The target is carbon monoxide dehydrogenase subunit G from Pseudomonadota, possibly a single domain of it.

Target sequence: MDLADEITLHAPKSRVYAALNDPEILRQSIPGCEELIKQSDTELEARVVLKIGPVKARFTGTVTLDTTGAPDAFSLTGQGNGGAAGHAKGGADVTLTEDNGVTTLRYTARAEIGGKLAQLGSRLIQSTAKKLAAQFFANFQQALAPAEV

Starting binder: MKVIREGNELYLEKEDLPSGILIQLYVEGKDYFAINFTYRGESKLINDGSDLEDAERKVEKYVEEAIPEEDREEAMRIFYEAKEVVEEFLEELQ

Predicted structure:
């Protein structure tokens, strides 16, 4: 499974980058996220429940962040165990550019899917990944917007 | 029976607690069908991205091979109830 996209975010690059490293914003943004615990600046543990076609998959796993390119670049790698549903590992690379207070986020993402989930076929896996990414950035944009009281 | 419909996508599930049968079915358009069939906690994914007739043949084969004779009629009954919902959904897509 491979994805690439470009997202426009109406916030400065430094705010976008900080939000991508904020576990509360990530928990709110990740579809199906039940638990996200930041163990260090670069290590997270997560539990995510997803429905993929007819299969409910409960993943537990780890994510390692590479923030050495901050605030212009951000990478992650991770792996998850979904038990009887299967397993996944992969990563994403993100770059941020800013023009006049508006950030353009470009990413590539990749994953290797095994077990029962792989039997669903590349078409459903790819379309599901695309929907999850779209939902993540929709949630992420809402989390970036300041609440007006 | 739980049924969720979004555009050209359908998810349904039907459970029969006495027999321990759960069918979870996902449809996208007219040419993708996937069924996760659980019998007493053990699941089989029946999926090849084919049409409904092919999915039905595979369910029949799975039921004959993996489900004890005493529960086969109930397994097929539950599947046919799900199939009726899928057929209505497919007609509405036309």

Every structure and outcome here is a computed prediction, not a laboratory measurement.

## Mutant 1

Problem: Does Y11→F/L45→F weaken or strengthen predicted binding?

Solution: It weakens it greatly, leaving no reliable bound arrangement. In the starting binder, Y11 on strand 2 rests against the target's K51 and P54, and L45 on strand 5 against its K116, Q119 and L120. The lost hydroxyl or the bulkier residue at 45 could be responsible.

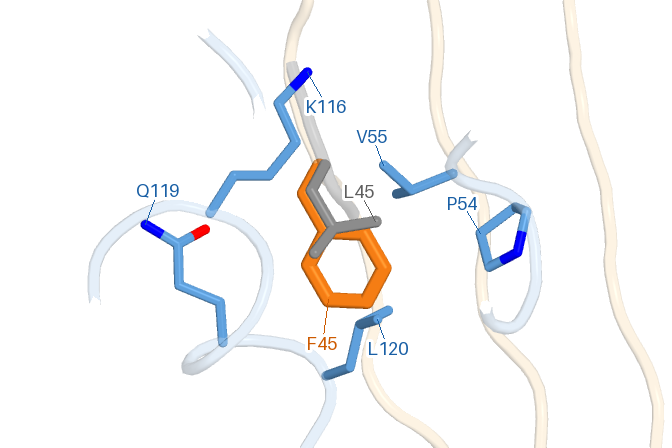
L45→F, overlaid on the earlier pose near target K116, Q119 and L120, with the old side chain gray, the new one orange and target residues blue. Throughout, dashed lines are the polar contacts of just the one model drawn; the description keeps to bonds found in a majority of the models.

## Mutant 2

Problem: Does Y26→N/Y32→Q weaken the modelled interaction?

Solution: Yes, severely, and the binder's placement becomes uncertain. Its Y26, on strand 3, covers target G53, P54 and L124. Its Y32, on strand 4, also meets L124 and hydrogen-bonds to the target's L120 backbone. Small amides probably cannot cover this nonpolar patch as the rings do.

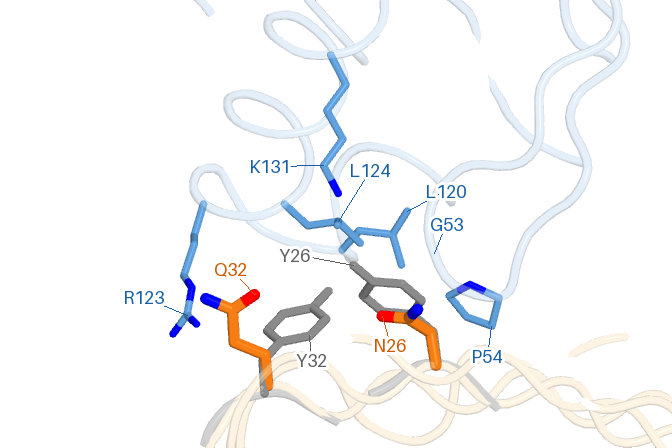
Y26→N/Y32→Q, overlaid on the earlier pose near target G53, P54, L120 and L124.

## Mutant 3

Problem: Y11→F/N36→D: keep or toss, going by predicted binding?

Solution: Toss; it worsens sharply, with no dependable pose. The binder's N36, on strand 4, lies against target P54 and hydrogen-bonds to target K116. Aspartate might seem to suit a lysine, but burying its charge beside proline could be costly. Y11→F is present again, so the cause stays open.

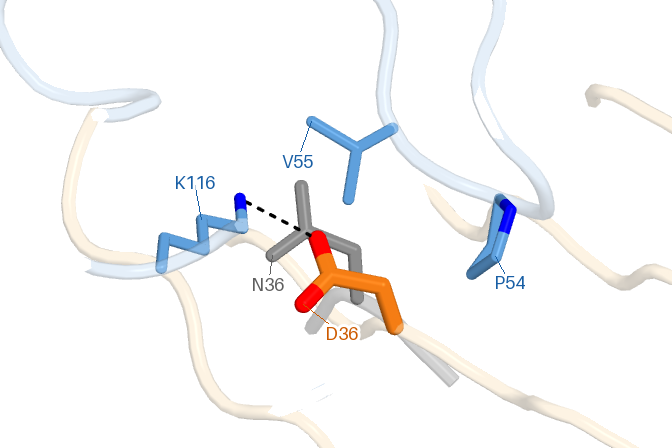
N36→D beside target P54, V55 and K116.

## Mutant 4

Problem: If the binder carried E9→Q/A34→L, would its predicted binding get stronger?

Solution: No, it would weaken greatly, and no convincing complex emerges. Glutamine removes the charge with which binder E9, on strand 2, forms a salt bridge to target K131. On strand 4, binder A34 fits against target P54, where leucine may be too large.

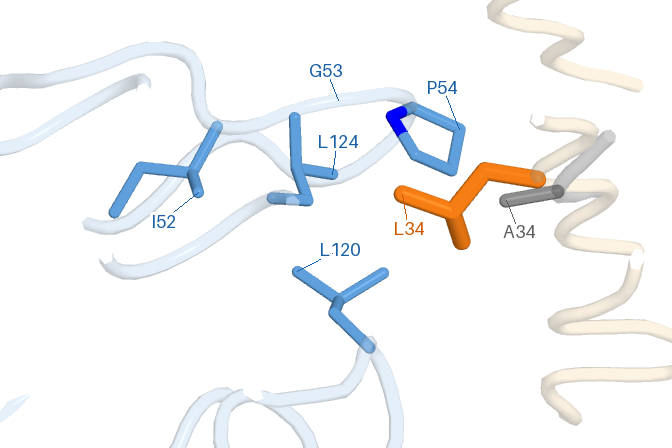
A34→L, overlaid on the earlier pose near target G53, P54, L120 and L124.

## Mutant 5

Problem: Does S43→Y/L45→F retain less predicted affinity than the current lead, still the starting binder?

Solution: Yes, far less, with no trustworthy docking. Binder S43 only grazes target K116, and both replacements add rings to strand 5, possibly crowding the target's helix. L45→F has now fared badly with different partners, which casts suspicion on it without isolating it.

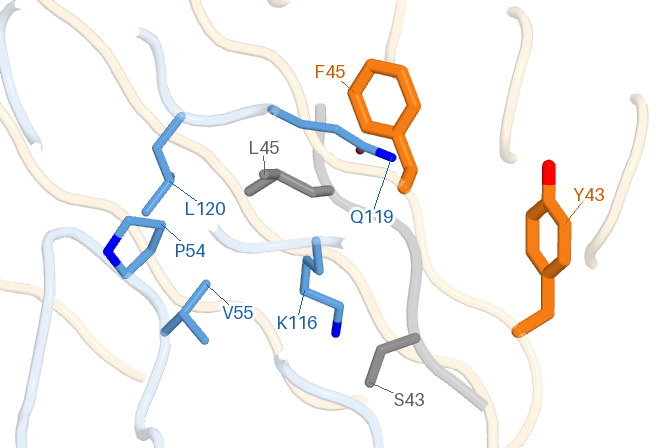
S43→Y/L45→F, overlaid on the earlier pose near target K116, Q119 and L120.

## Mutant 6

Problem: Does I4→E/A82→M weaken or strengthen computed binding?

Solution: It strengthens it, and this mutant becomes the current lead. On binder strand 1, I4 hardly reaches target K51, whereas E4 forms a salt bridge with it. Position 82, in helix 2, makes no lasting target contact before or after. The new charge pair is the likelier cause, though untested alone. The gain comes despite binder N47 losing its hydrogen bond to the target's L120 backbone.

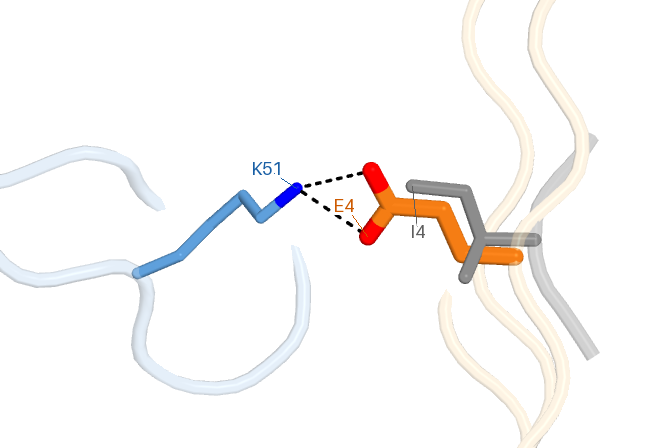
I4→E beside target K51.

## Mutant 7

Problem: Does Y32→I/I35→E weaken the predicted interaction?

Solution: Yes, drastically, and the model cannot place the binder with confidence. Isoleucine lacks the hydroxyl that lets binder Y32 bond to the target's L120 backbone. Binder I35 only brushes target P54, so a charge there may instead disturb the packing of strand 4 within the binder.

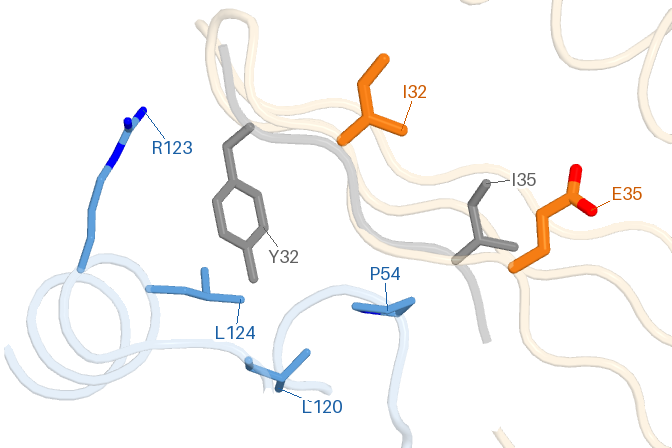
Y32→I/I35→E, overlaid on the earlier pose near target P54, L120 and L124.

## Mutant 8

Problem: L22→E/E28→M: keep or toss, as far as modelled binding goes?

Solution: Keep; it improves, and both strand 3 replacements join E4 and M82 in the current lead. Binder E28's salt bridge to target R123 gives way to methionine lying against that arginine, whose long side chain also offers nonpolar surface. Binder D31 still pairs with its charge. Position 22 has no stable target contact either way.

Elsewhere, binder E13 and E15 gain salt bridges to target K56, N47 recovers its bond to target L120, and Y11 leaves target P54. These shifts may contribute, and neither replacement can take sole credit.

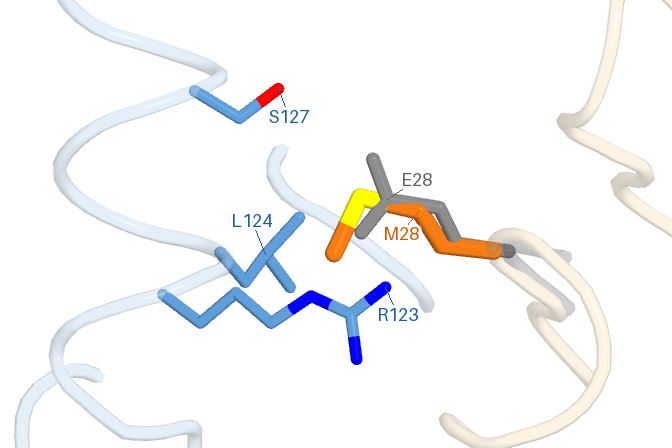
E28→M beside target R123, L124 and S127.

## Mutant 9

Problem: With L25→E/A34→T, would predicted binding get stronger?

Solution: No, it would become much weaker. Binder position 25 still skims target P54, and T34 sits against it as alanine did. However, binder E15 loses target K56, and N47 loses the target's L120 backbone. The local contacts explain little; a charge in strand 3 or a branched residue at 34 may shift the sheet.

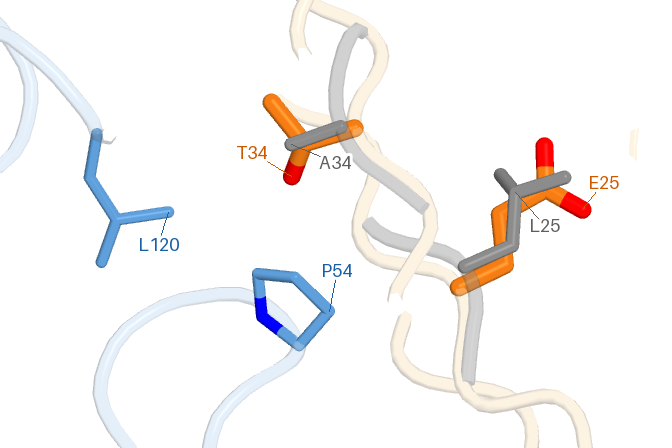
L25→E/A34→T near target P54 and L120.

## Mutant 10

Problem: Does Y11→A/N47→D retain less computed affinity than the current lead?

Solution: Yes, it retains less. Binder A11 scarcely reaches target K51, which tyrosine lay against. On strand 5, N47's hydrogen bonds to the backbone of target Q119 and L120 fade to a glancing touch, plausibly because aspartate lacks the amide donor. Binder E13 switches to target K51, and both it and E15 let go of target K56.

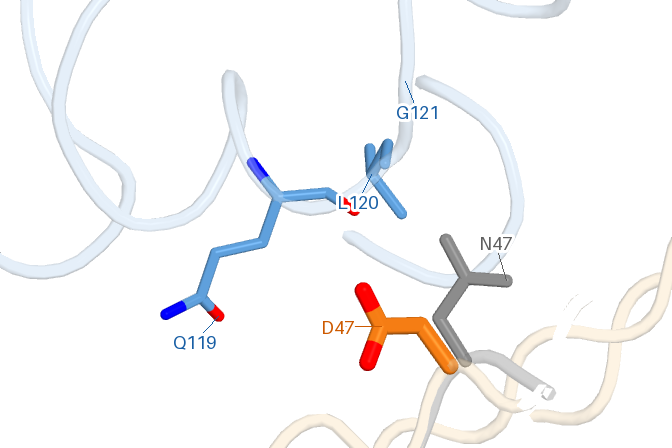
N47→D beside target Q119, L120 and G121.

## Mutant 11

Problem: Does Y32→H/N47→L weaken or strengthen expected binding?

Solution: It weakens it greatly. Binder H32 rests on target R123, giving up tyrosine's contacts with L120 and L124. Binder L47 touches target Q119, but its side chain cannot hydrogen-bond. A new salt bridge from binder E6 to target K131 apparently cannot make up for the lost backbone bonds.

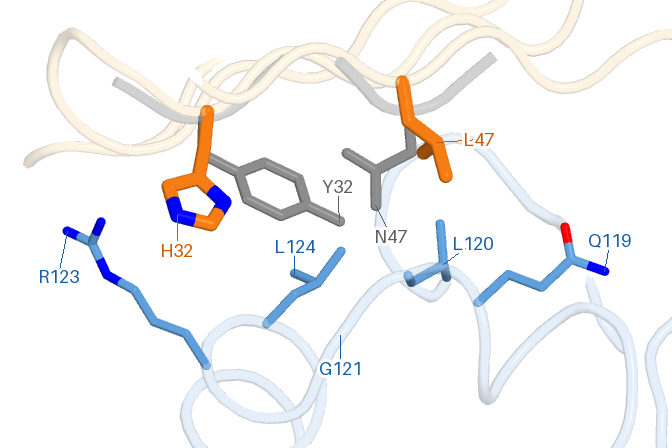
Y32→H/N47→L near target Q119, L120, R123 and L124.

## Mutant 12

Problem: Does Y11→D/E15→R weaken the computed interaction?

Solution: Yes, it does. Binder D11 trades tyrosine's packing for a salt bridge with target K51, but binder E4 loses its own bridge to that lysine. In a binder loop, R15 cannot pair with target K56 as glutamate did, and binder E13 disengages too. The added acid seems merely to displace an existing partner, while arginine brings like charge toward K56.

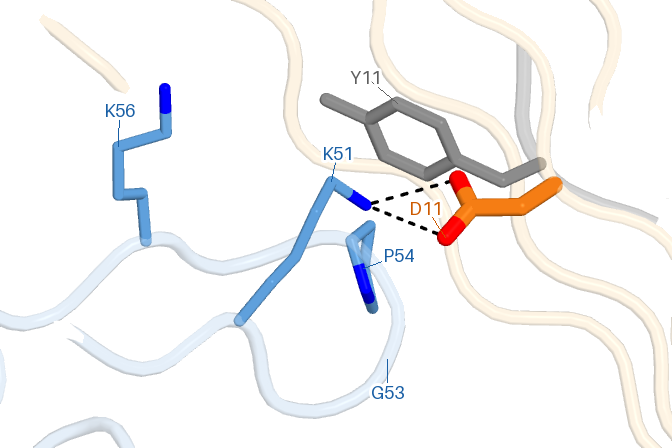
Y11→D near target K51, P54 and K56.

## Mutant 13

Problem: L25→D/S43→P: keep or toss, judging by predicted binding?

Solution: Toss; it falls steeply, and no credible pose remains. Binder L25 and S43 make only marginal contact with target P54 and K116, respectively. Aspartate and proline both suit strands poorly, so the damage may be to the binder's own sheet.

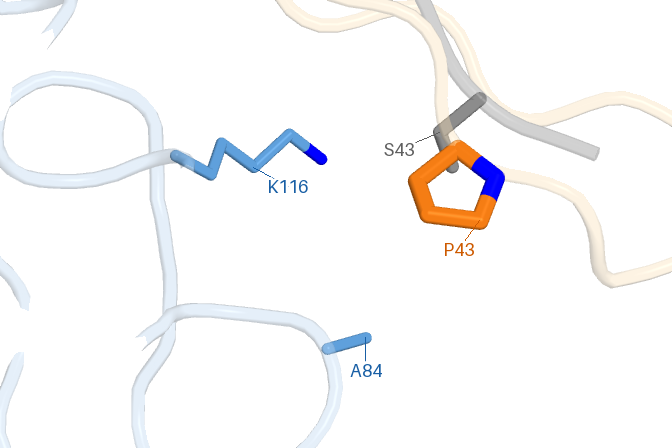
S43→P, overlaid on the earlier pose near target A84 and K116.

## Mutant 14

Problem: If the binder carried Y32→W/I35→M, would modelled binding get stronger?

Solution: No, it would be far weaker. Binder W32 keeps contact with target L124 and adds R123, but the hydrogen bond to the target's L120 backbone disappears, as does binder N47's. Binder M35, like isoleucine, stays at the fringe of target P54. A large ring alone seems not to substitute for tyrosine.

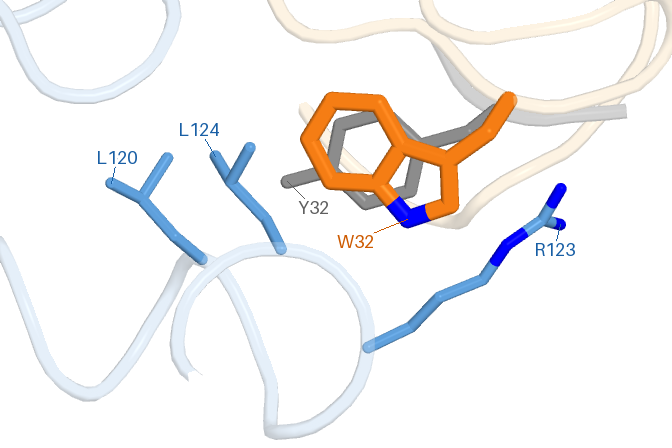
Y32→W beside target L120, R123 and L124.

## Mutant 15

Problem: Does E15→D/Y32→I retain less predicted affinity than the current lead?

Solution: Yes, much less. Binder D15 loses the bridge to target K56, perhaps because it is shorter. Binder I32 meets target R123 instead of L120 and L124, and N47 again loses its bond to L120. Binder M28 gains contact with target S127, evidently too little to compensate.

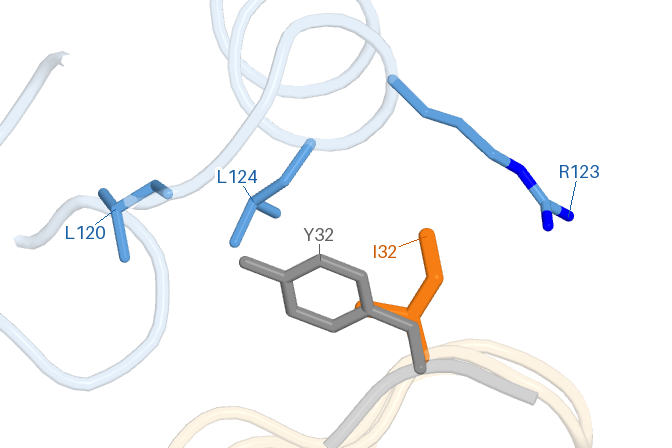
Y32→I beside target L120, R123 and L124.

## What the target wants

The best design is mutant 8, carrying I4→E/L22→E/E28→M/A82→M. It has a confidently modelled interface and is predicted to bind far better than the starting binder.

Final binder: MKVEREGNELYLEKEDLPSGIEIQLYVMGKDYFAINFTYRGESKLINDGSDLEDAERKVEKYVEEAIPEEDREEAMRIFYEMKEVVEEFLEELQ

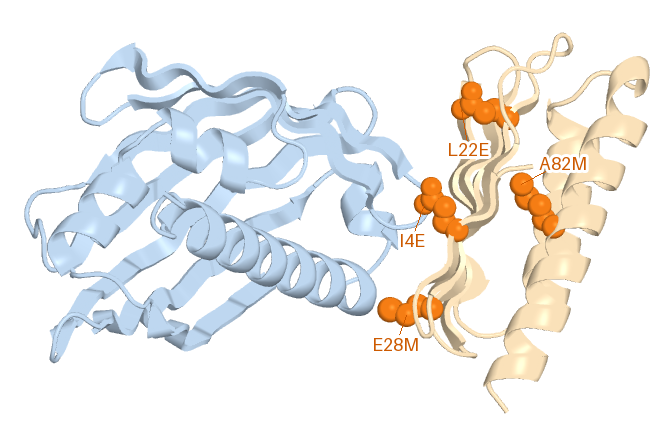
The final complex, with the target pale blue, the binder pale orange and side chains changed from the start as orange spheres.

Replacements always come in pairs, so preferences at single positions are inferences. The predictions favor a binder sheet that covers the target's P54 loop and nearby L120 and L124. Binder Q24, Y26, a small A34 and a neutral N36 meet the proline, while L45 lies along target K116, Q119 and L120. Binder Y32 and N47 supply hydrogen bonds to the target's backbone. Tyrosine looks especially important at 32, since every mutant replacing it fares far worse.

Around this center, the predictions favor acids facing the target's positive charges: binder E4 for K51, E9 for K131, E13 and E15 for K56, and D31 for R123. Binder Y11 and M28 add packing against target K51 and R123, respectively.

They disfavor extra bulk at binder positions 34 and 45, charges at 25 and 35, proline in strand 5, a shorter or positive residue at 15, and giving up backbone hydrogen bonds for packing alone.